# Nanobody binder against a Burkholderiaceae transcriptional regulator: interface design review

The target is a transcriptional regulator from Burkholderiaceae; the sequence shown may be one domain of it.

Target sequence: MRSLNTRYRGFRLVASARADCDGLHAASVIIRKHGHPARSFNDLDLFHDDFDALQYATTWGRIWIEANVRSPALSQAASDR

Starting nanobody: QVQLVESGGGLVQAGGSLRLSCVVSGSASNIIPMGWYRQAPGKQRELVAAIFSNGGTMYVDSVKGRFTISKDNAKKTVYLQMNSLKPEDTADYFCNLGLFSEYGEEVWGQGTQVTVSS

Computed backbone of the complex, before any changes:
């Protein structure tokens, strides 16, 4: 299993790519911020390339943050993709 | 390799409707979440709506119930149907693939301007 750690708007994103028995990679992301419960989103989609799974999961997590978070401190976070 | 072309913007009266299109060209080896973003003068670019490979969607609260994102995979096109437009929807609208280029750069289109007059 491969993972990619990034930061976005004060959150930590841990994307993962888990290989299945067919050689595909399942994308998942954990979204974390100090003082807040972690959010885990599994089985987002399947990819032939683990790198694509990691990028998809990271992007999915960033969009989730943009759609669901309204903290003023988070609206000023620099893009750190 | 991958290019995005936005279209469908224009000038419209408040309460009106517009349909934006984003055509994706180049390599289609990835399943890409597609987002619409907007940037008003003097503001940061913000998410409007996103559609994912499994068909799931997300909207920011300010557009829920008024905007609908959809896609046509055969045409490699993502749409944003904008109804009940308000002057505060005035912005340059951009679509985004949600993936970085092979050099780590975000892929953005050139945008399409939407102007809503009161």
């Amino acid at each position: 299993m491969r993972s990619l750690n990034t930061r976005y708007r004060g959150f930590r994103l841990v994307a993962s790519a888990r290989a299945d028995c067919d050689g595909l990679h399942a994308a998942s992301v954990i979204i974390r911020k100090h003082g807040h419960p972690a959010r885990s989103f599994n089985d987002l989609d399947l990819f032939h390339d683990d790198f694509d799974a990691l990028q998809y999961a990271t992007t999915w997590g960033r969009i989730w943050i943009e759609a669901n978070v309204r903290s003023p401190a988070l609206s000023q976070a620099a893009s750190d993709r | 390799q991958v290019q995005l072309v936005e279209s469908g913007g224009g000038l419209v009266q408040a309460g009106g409707s517009l349909r934006l299109s984003c055509v994706v060209s180049g390599s289609a080896s990835n399943i890409i979440p597609m987002g619409w973003y907007r940037q008003a003068p003097g503001k940061q670019r913000e998410l409007v709506a996103a559609i994912f490979s499994n068909g799931g969607t997300m909207y920011v609260d300010s557009v829920k119930g008024r905007f609908t994102i959809s896609k046509d995979n055969a045409k490699k096109t993502v749409y944003l149907q904008m109804n009940s437009l308000k002057p505060e929807d005035t912005a340059d609208y951009f679509c985004n693939l949600g993936l970085f280029s092979e050099y780590g750069e975000e892929v953005w289109g050139q945008g399409t301007q939407v102007t809503v007059s009161s």

Every structure and binding outcome discussed here comes from computational prediction, not from measurement. Residues are numbered sequentially along each chain as shown.

## CDR2 and CDR3 over the Trp60 and Ile63 surface

Trial 1 combines Phe52Met in CDR2 with Gly98Leu and Phe100Leu in CDR3. The predicted effect is negative, so the starting design remains the running best. There, Phe52 packs against the target's Trp60 and Ile63, Gly98 makes a backbone hydrogen bond to target Thr59, and Phe100 only grazes target Gln55 and Arg62. The variant has no reliably modelled pose, so its contacts cannot be read. Losing two aromatic rings may weaken the hydrophobic packing, but the trial does not show which substitution matters.

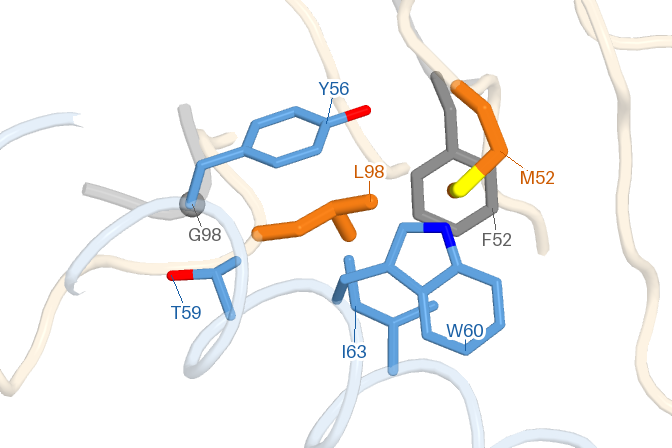
Phe52Met and Gly98Leu, with the old side chains in gray, the new ones in orange and target residues Tyr56, Thr59, Trp60 and Ile63 in blue. Each close-up shows one of several predicted models, with close polar atoms joined by dashes; the description keeps to bonds found in a majority of the models.

Trial 2 makes a single CDR3 substitution, Gly98Ile. Its predicted effect is neutral, and it is not carried forward. The backbone hydrogen bond from Gly98 to target Thr59 gives way to side-chain packing of Ile98 on target Ile63. The modelled pose shifts, and the binder's Phe100 now packs on Thr59. A plausible reading is that the new hydrophobic contacts roughly repay the lost hydrogen bond.

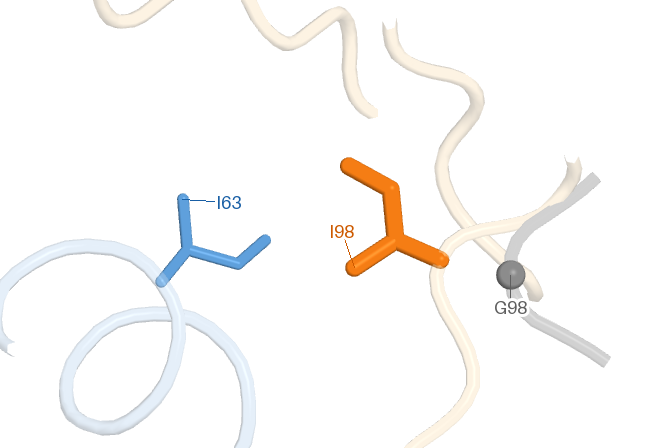
Gly98Ile beside target residue Ile63.

Trial 3 returns to CDR2 with Phe52Ser alone. The model predicts a negative effect, and Phe52 stays. The original ring lies on target Trp60 and Ile63; serine is small and polar, and probably cannot replace that hydrophobic surface. The model does not settle on a dependable pose for the variant, so this reason rests on what is removed.

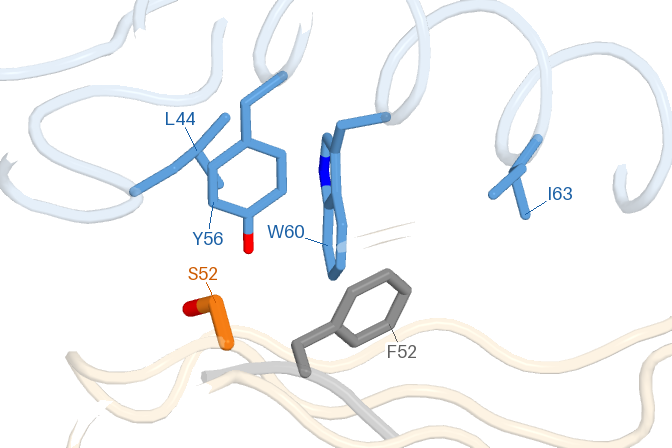
Phe52Ser, with target residues Leu44, Tyr56, Trp60 and Ile63.

Trial 4 tests Phe52Ile at the same CDR2 position. Here too the predicted effect is negative, and the running best is unchanged. Isoleucine keeps the hydrophobic character but not the flat aromatic ring that Phe52 places against Trp60 and Ile63. This suggests that greasiness alone is not enough here, although the variant's own contacts cannot be modelled with confidence.

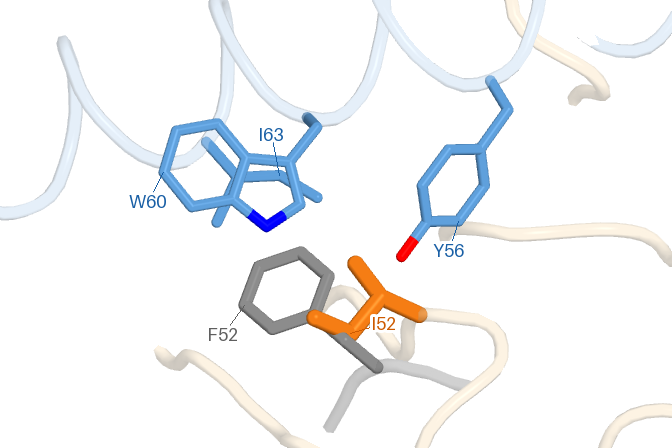
Phe52Ile, with target residues Tyr56, Trp60 and Ile63.

## The CDR3 loop

Trial 5 changes Ser101Gly in CDR3. The predicted effect is positive, and Gly101 enters the running best. Neither Ser101 nor Gly101 holds a steady contact with the target, so the benefit seems indirect. The pose shifts, and the neighboring Leu99 of the binder comes to pack on target Thr59. Glycine's greater backbone freedom may help the loop settle this way.

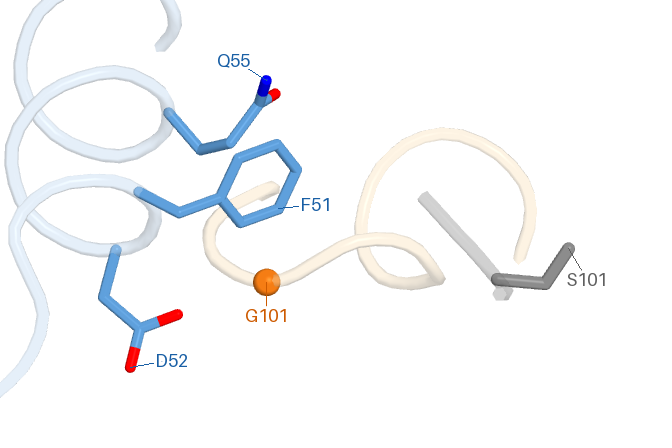
Ser101Gly, with target residues Phe51, Asp52 and Gln55.

Trial 6 substitutes Leu99Tyr, next to the loop's new glycine. The outcome is predicted to be neutral, and Leu99 is kept. Leucine packs on target Thr59, whereas the tyrosine finds no steady partner on the target. Losing that contact without a predicted penalty suggests that it contributes little.

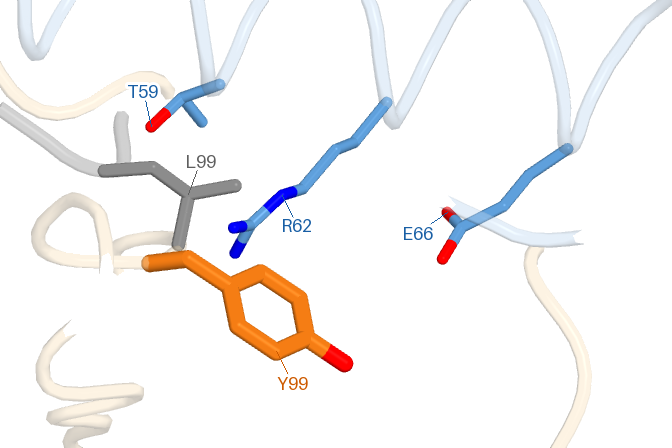
Leu99Tyr, with target residues Thr59, Arg62 and Glu66.

## Charge and packing at the CDR2 and CDR3 edges

Trial 7 joins Ser53Lys in CDR2 to Leu99Glu and Phe100Lys in CDR3. Taken together, their predicted effect is neutral, and none is carried forward. Ser53 hydrogen-bonds to target Asp45; Lys53 forms a salt bridge with Asp45, packs on Asp45, Phe47 and Tyr56, and makes a backbone hydrogen bond to Tyr56. In CDR3, Leu99 gives up its packing on Thr59, Phe100 gives up its packing on Gln55, and Lys100 sits near the like-charged target Arg62. The pose also shifts. Gains at one edge may offset losses at the other, but the three substitutions are not separated.

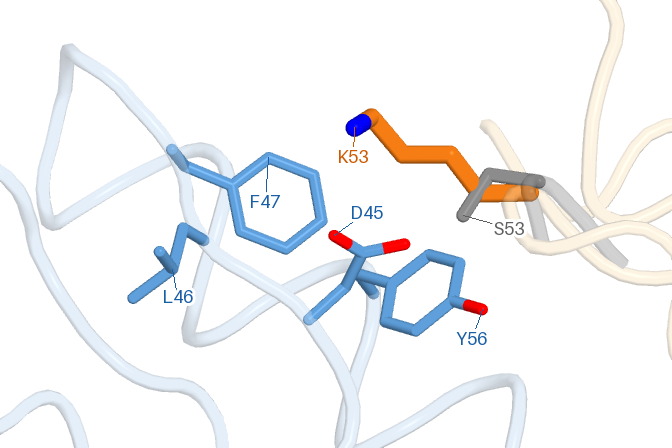
Ser53Lys, with target residues Asp45, Leu46, Phe47 and Tyr56.

Trial 8 makes one CDR3 substitution, Gly98Thr. The predicted effect is strongly positive, and Thr98 joins the running best. Gly98 has only a slight contact with target Thr59, while Thr98 packs on it. As the pose shifts, the binder's Ile32 in CDR1 gains packing on Gln55, Tyr56 and Thr59. There are losses too: Ser53's hydrogen bond to Asp45, Met58's packing on Ala67 and Leu99's packing on Thr59. The added side chain probably helps by filling space beside Thr59 and favoring a pose that brings Ile32 into use.

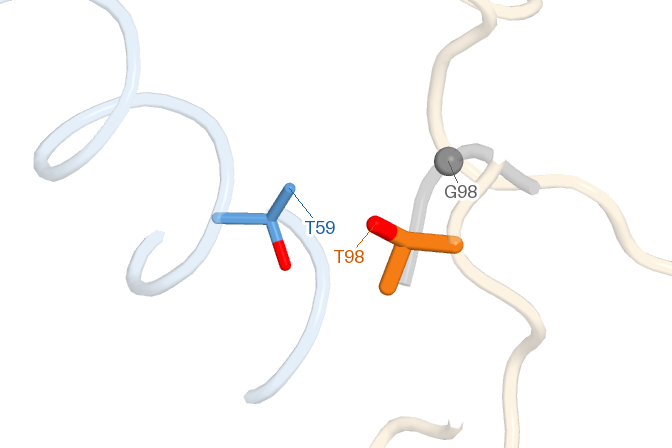
Gly98Thr beside target residue Thr59.

## CDR1, CDR2 and CDR3 around the central helix

Trial 9 combines Ile32Asp in CDR1, Phe52Tyr in CDR2, and Gly104Arg plus Glu106Asp in CDR3. A strongly negative effect is predicted, and the running best stands. Before the change, Ile32 packs on target Gln55, Tyr56 and Thr59, and Phe52 on Tyr56, Trp60 and Ile63. Gly104 lightly touches Gln55, and Glu106 has no steady contact. No trustworthy pose emerges for the variant. Putting a charge in place of Ile32's hydrophobic side chain is one likely problem, but the blame cannot be assigned among four substitutions.

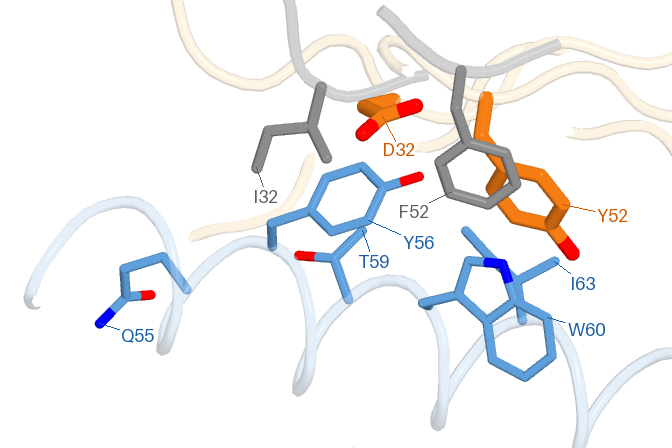
Phe52Tyr and Ile32Asp, with target residues Gln55, Tyr56, Thr59, Trp60 and Ile63.

Trial 10 brings together Asn54Gly, Gly56Gln and Met58Leu in CDR2 with Thr98Val in CDR3. The combination has a positive predicted effect, and all four substitutions are carried forward. Asn54 loses its side-chain hydrogen bond to the backbone of target Leu44, leaving Gly54 in light contact with Asp45 and Tyr56. Gln56, where glycine had no steady contact, packs on Trp60. Leu58 keeps Met58's packing on Trp60, Ile63 and Trp64, while Val98 touches Thr59 more lightly than Thr98 did. Elsewhere, the binder's Leu47 gains packing on Ile63 and Phe52 gains Thr59, but Phe100 loses Gln55. The extra hydrophobic contact may outweigh the losses; the share owed to each substitution is unknown.

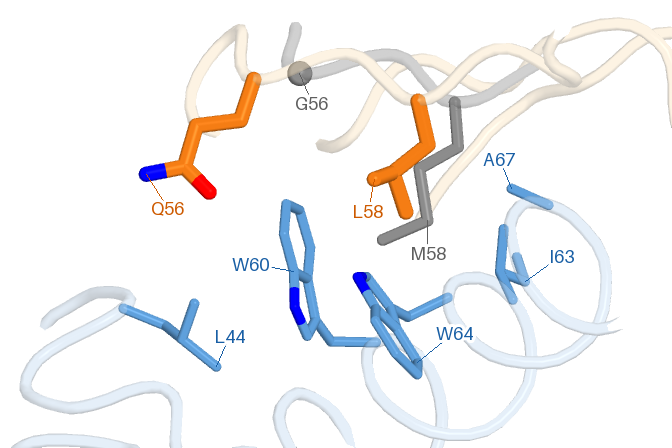
Met58Leu and Gly56Gln, with target residues Leu44, Trp60, Ile63, Trp64 and Ala67.

Trial 11 reverses a charge in CDR3 with Glu102Arg. The predicted effect is neutral, and Glu102 stays. Neither side chain has a steady contact with the target, which fits the lack of change.

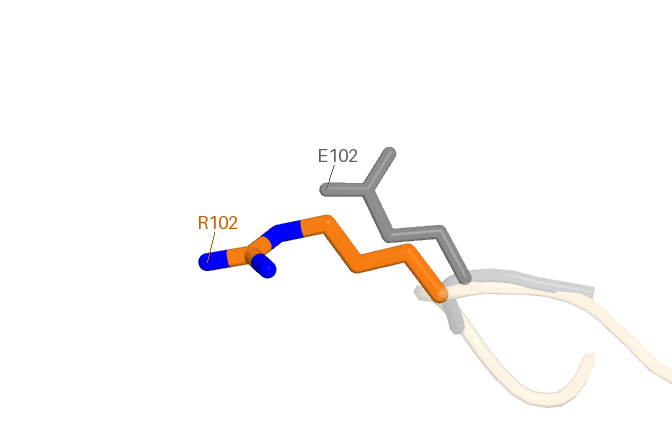
Glu102Arg in CDR3, with no target residue close enough to be drawn.

Trial 12 moves one position along CDR3 with Tyr103Val. Again the prediction is neutral, and Tyr103 is retained. Both tyrosine and valine lack steady target contacts, so this side chain appears to matter little to the modelled interface.

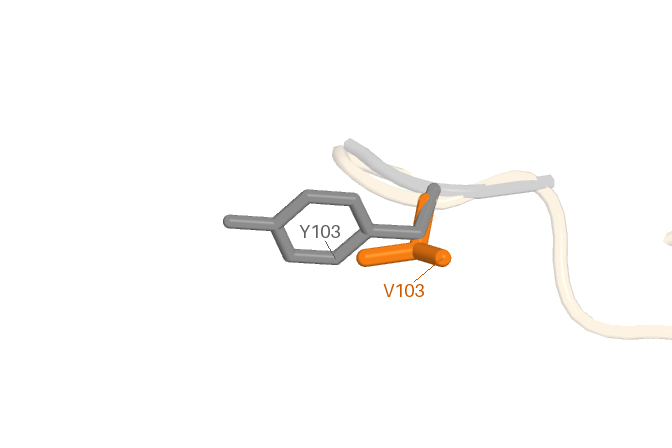
Tyr103Val in CDR3, with no target residue close enough to be drawn.

Trial 13 pairs Pro33Ala in CDR1 with Glu102Arg and Gly104Pro in CDR3. Together they have a positive predicted effect, and all three enter the running best. Pro33 packs on target Thr59 and Ile63, but Ala33 only brushes Ile63. Arg102 lightly touches Phe51 and Gln55, and Pro104 packs on Gln55, where Gly104 made only slight contact. The binder's Phe100 also regains packing on Gln55. Since Glu102Arg alone was neutral in the preceding background, the gain may depend on the other substitutions or on the combination.

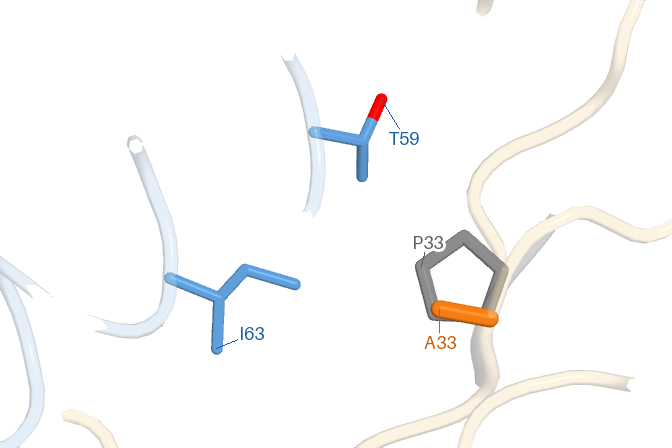
Pro33Ala, with target residues Thr59 and Ile63.

## CDR2 size and the neighboring CDR1 position

Trial 14 enlarges three CDR2 side chains: Ala50Val, Phe52Trp and Gly54Tyr. The predicted effect is strongly negative, and none is kept. The direct contacts look largely intact: Val50 still packs on target Ile63, Trp52 still covers Tyr56, Thr59, Trp60 and Ile63, and Tyr54 packs on Asp45. Around them, however, the binder's Leu47 loses Ile63, and Leu58 loses Trp60 and Ile63 while gaining Ala67. Crowding from the added bulk is a reasonable inference, though the trial cannot say where it arises.

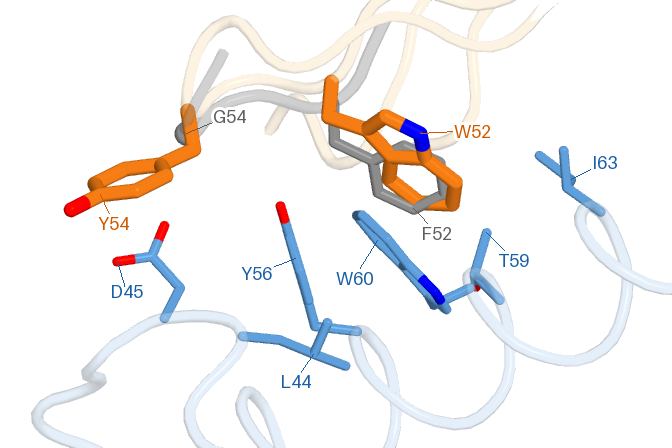
Phe52Trp and Gly54Tyr, with target residues Leu44, Asp45, Tyr56, Thr59, Trp60 and Ile63.

Trial 15 makes the CDR1 substitution Ala33Val. It is predicted to be neutral, and Ala33 remains. The light contact moves from target Ile63 to Thr59. Meanwhile, the binder's Leu47 and Ala50 lose packing on Ile63, and Val98 loses Thr59. The contacts do not explain why these losses carry no predicted penalty.

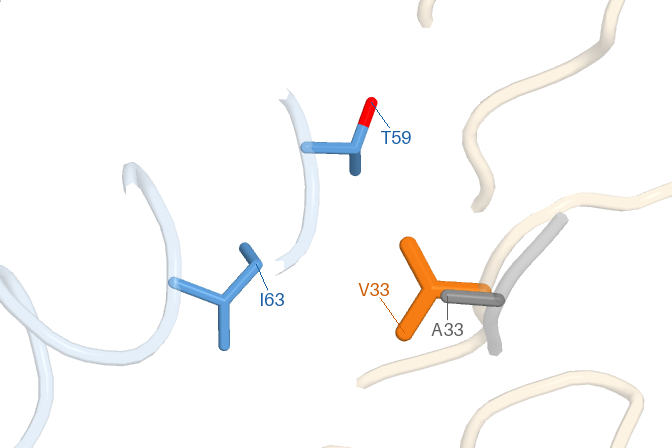
Ala33Val, with target residues Thr59 and Ile63.

## Polar contacts, CDR2 breadth and the aromatic CDR3 tip

Trial 16 combines Gly54Asp in CDR2 with Leu99Val and Gly101Pro in CDR3. The predicted effect is negative, and the running best is unchanged. Asp54 packs on target Asp45 and Tyr56 and hydrogen-bonds to Tyr56, but it also sits close to the like charge of Asp45. Leu99's slight contact with Gln55 disappears. Gly101's backbone hydrogen bond to Gln55 is replaced by a light touch from Pro101. The pose shifts, Leu47 loses Ile63, and Phe100 loses Phe47 and Tyr56. Charge repulsion may contribute, but the substitutions are not tested apart.

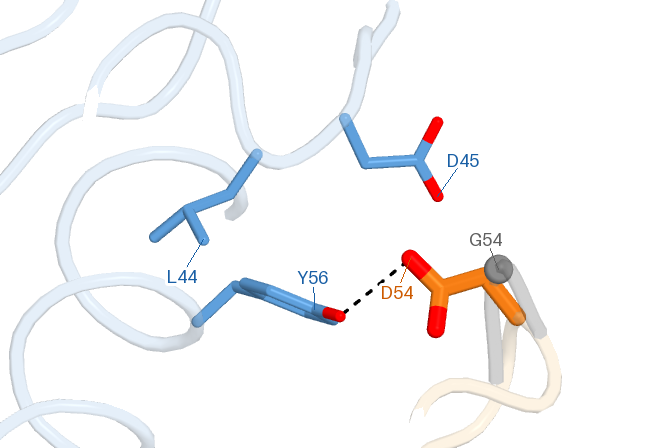
Gly54Asp, with target residues Leu44, Asp45 and Tyr56.

Trial 17 tests Leu58Phe in CDR2. Its predicted effect is neutral, so Leu58 stays. Phenylalanine keeps the packing on target Trp60, Ile63 and Trp64 and adds Ala67, while the binder's Leu47 and Ala50 lose Ile63. The broader side chain probably gains about as much contact as it costs its neighbors.

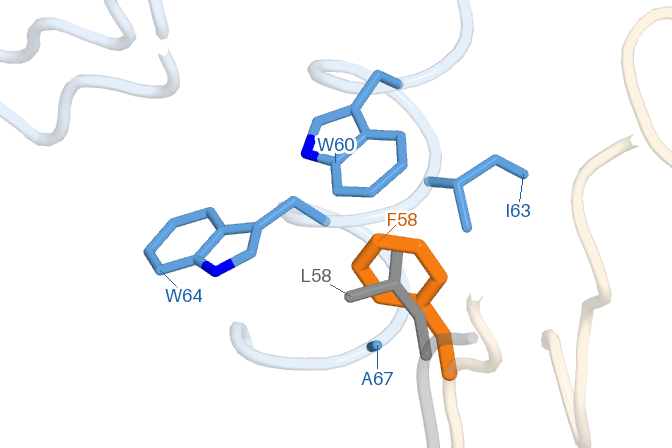
Leu58Phe, with target residues Trp60, Ile63, Trp64 and Ala67.

Trial 18 substitutes Ile32Tyr in CDR1. A negative effect is predicted, and Ile32 is kept. Tyrosine still packs on target Gln55 and Tyr56 but loses Thr59, and the binder's Phe100 gives up its packing on Gln55 and Tyr56. The larger ring may be competing with Phe100 for the same surface.

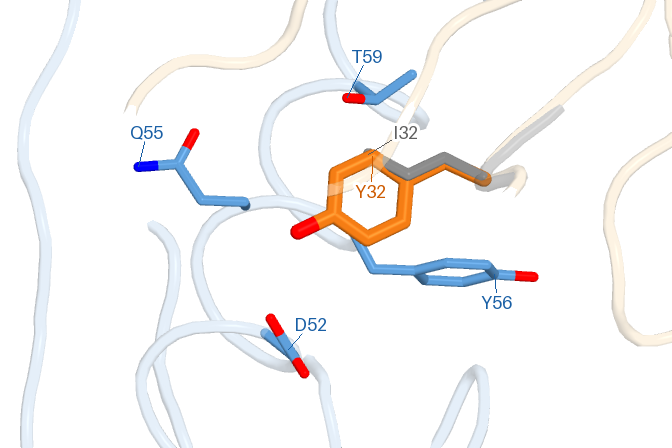
Ile32Tyr, with target residues Asp52, Gln55, Tyr56 and Thr59.

Trial 19 changes Phe100Tyr in CDR3. The predicted effect is neutral, and Phe100 remains. Phenylalanine packs on target Phe47, Asp52, Gln55 and Tyr56; tyrosine keeps only Asp52 and Gln55. The retained aromatic ring may preserve enough of the packing to hold the prediction level.

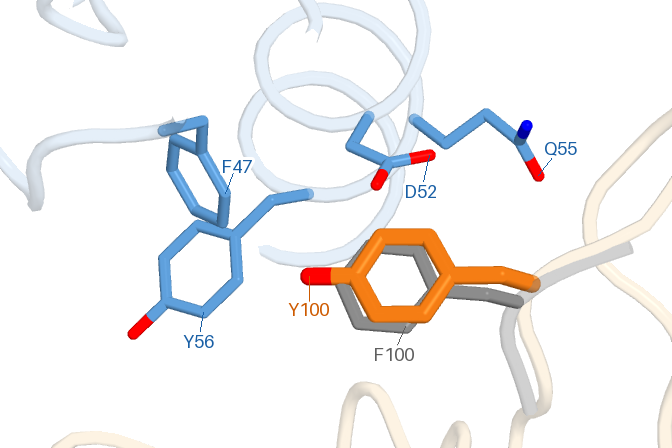
Phe100Tyr, with target residues Phe47, Asp52, Gln55 and Tyr56.

## The resulting complex

The overall best is the design established in trial 13. Relative to the start it carries Pro33Ala, Asn54Gly, Gly56Gln, Met58Leu, Gly98Val, Ser101Gly, Glu102Arg and Gly104Pro. Their combined predicted effect is strongly positive, and the model places the interface with confidence.

Final nanobody: QVQLVESGGGLVQAGGSLRLSCVVSGSASNIIAMGWYRQAPGKQRELVAAIFSGGQTLYVDSVKGRFTISKDNAKKTVYLQMNSLKPEDTADYFCNLVLFGRYPEEVWGQGTQVTVSS

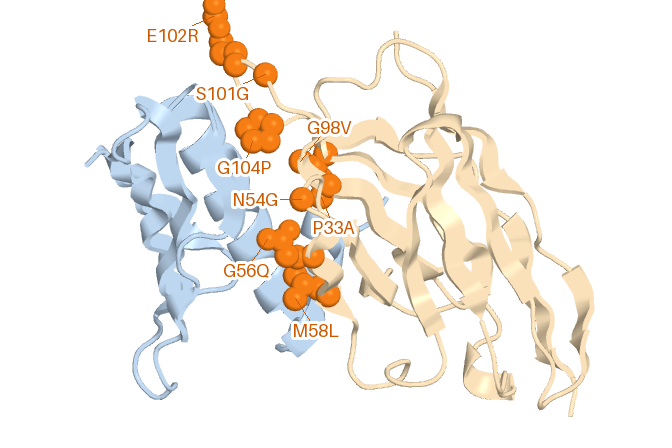
The whole final complex, with the target in pale blue, the binder in pale orange and the side chains that differ from the start as orange spheres.

## What this target wants from a binder

The predictions favor a mostly hydrophobic binding face against the target's Tyr56, Thr59, Trp60 and Ile63. Phe52 is its clearest requirement: serine and isoleucine are each unfavorable alone, and the batches containing methionine, tyrosine or tryptophan also do worse, though those batches do not isolate position 52. Ile32 suits the neighboring Gln55, Tyr56 and Thr59 surface; tyrosine is unfavorable there, and aspartate appears only in a failing combination.

Position 58 favors a hydrophobic side chain against Trp60, Ile63 and Trp64, with leucine and phenylalanine predicted to be equivalent. At position 98, a compact side chain near Thr59 is favored: threonine clearly improves on glycine once Gly101 is present, and valine belongs to a better combination. Isoleucine was neutral in the original background, so shape and context both seem to matter.

Position 100 tolerates phenylalanine or tyrosine. Gly101 is favored over serine, while proline there is seen only in an unfavorable batch. Pro104 adds packing on Gln55, but its separate value is unknown. Position 33 accepts alanine or valine.

Polar contacts support this face. In the final model, framework Tyr37 hydrogen-bonds to target Glu66, and Gln56 hydrogen-bonds to Tyr56 and the Leu44 backbone; neither contribution is isolated. Near Asp45, a positive charge at position 53 can form a salt bridge, but no net gain is shown. The predictions advise caution with negative charge at position 54, with added bulk across positions 50, 52 and 54 together, and with any loss of the aromatic ring at position 52.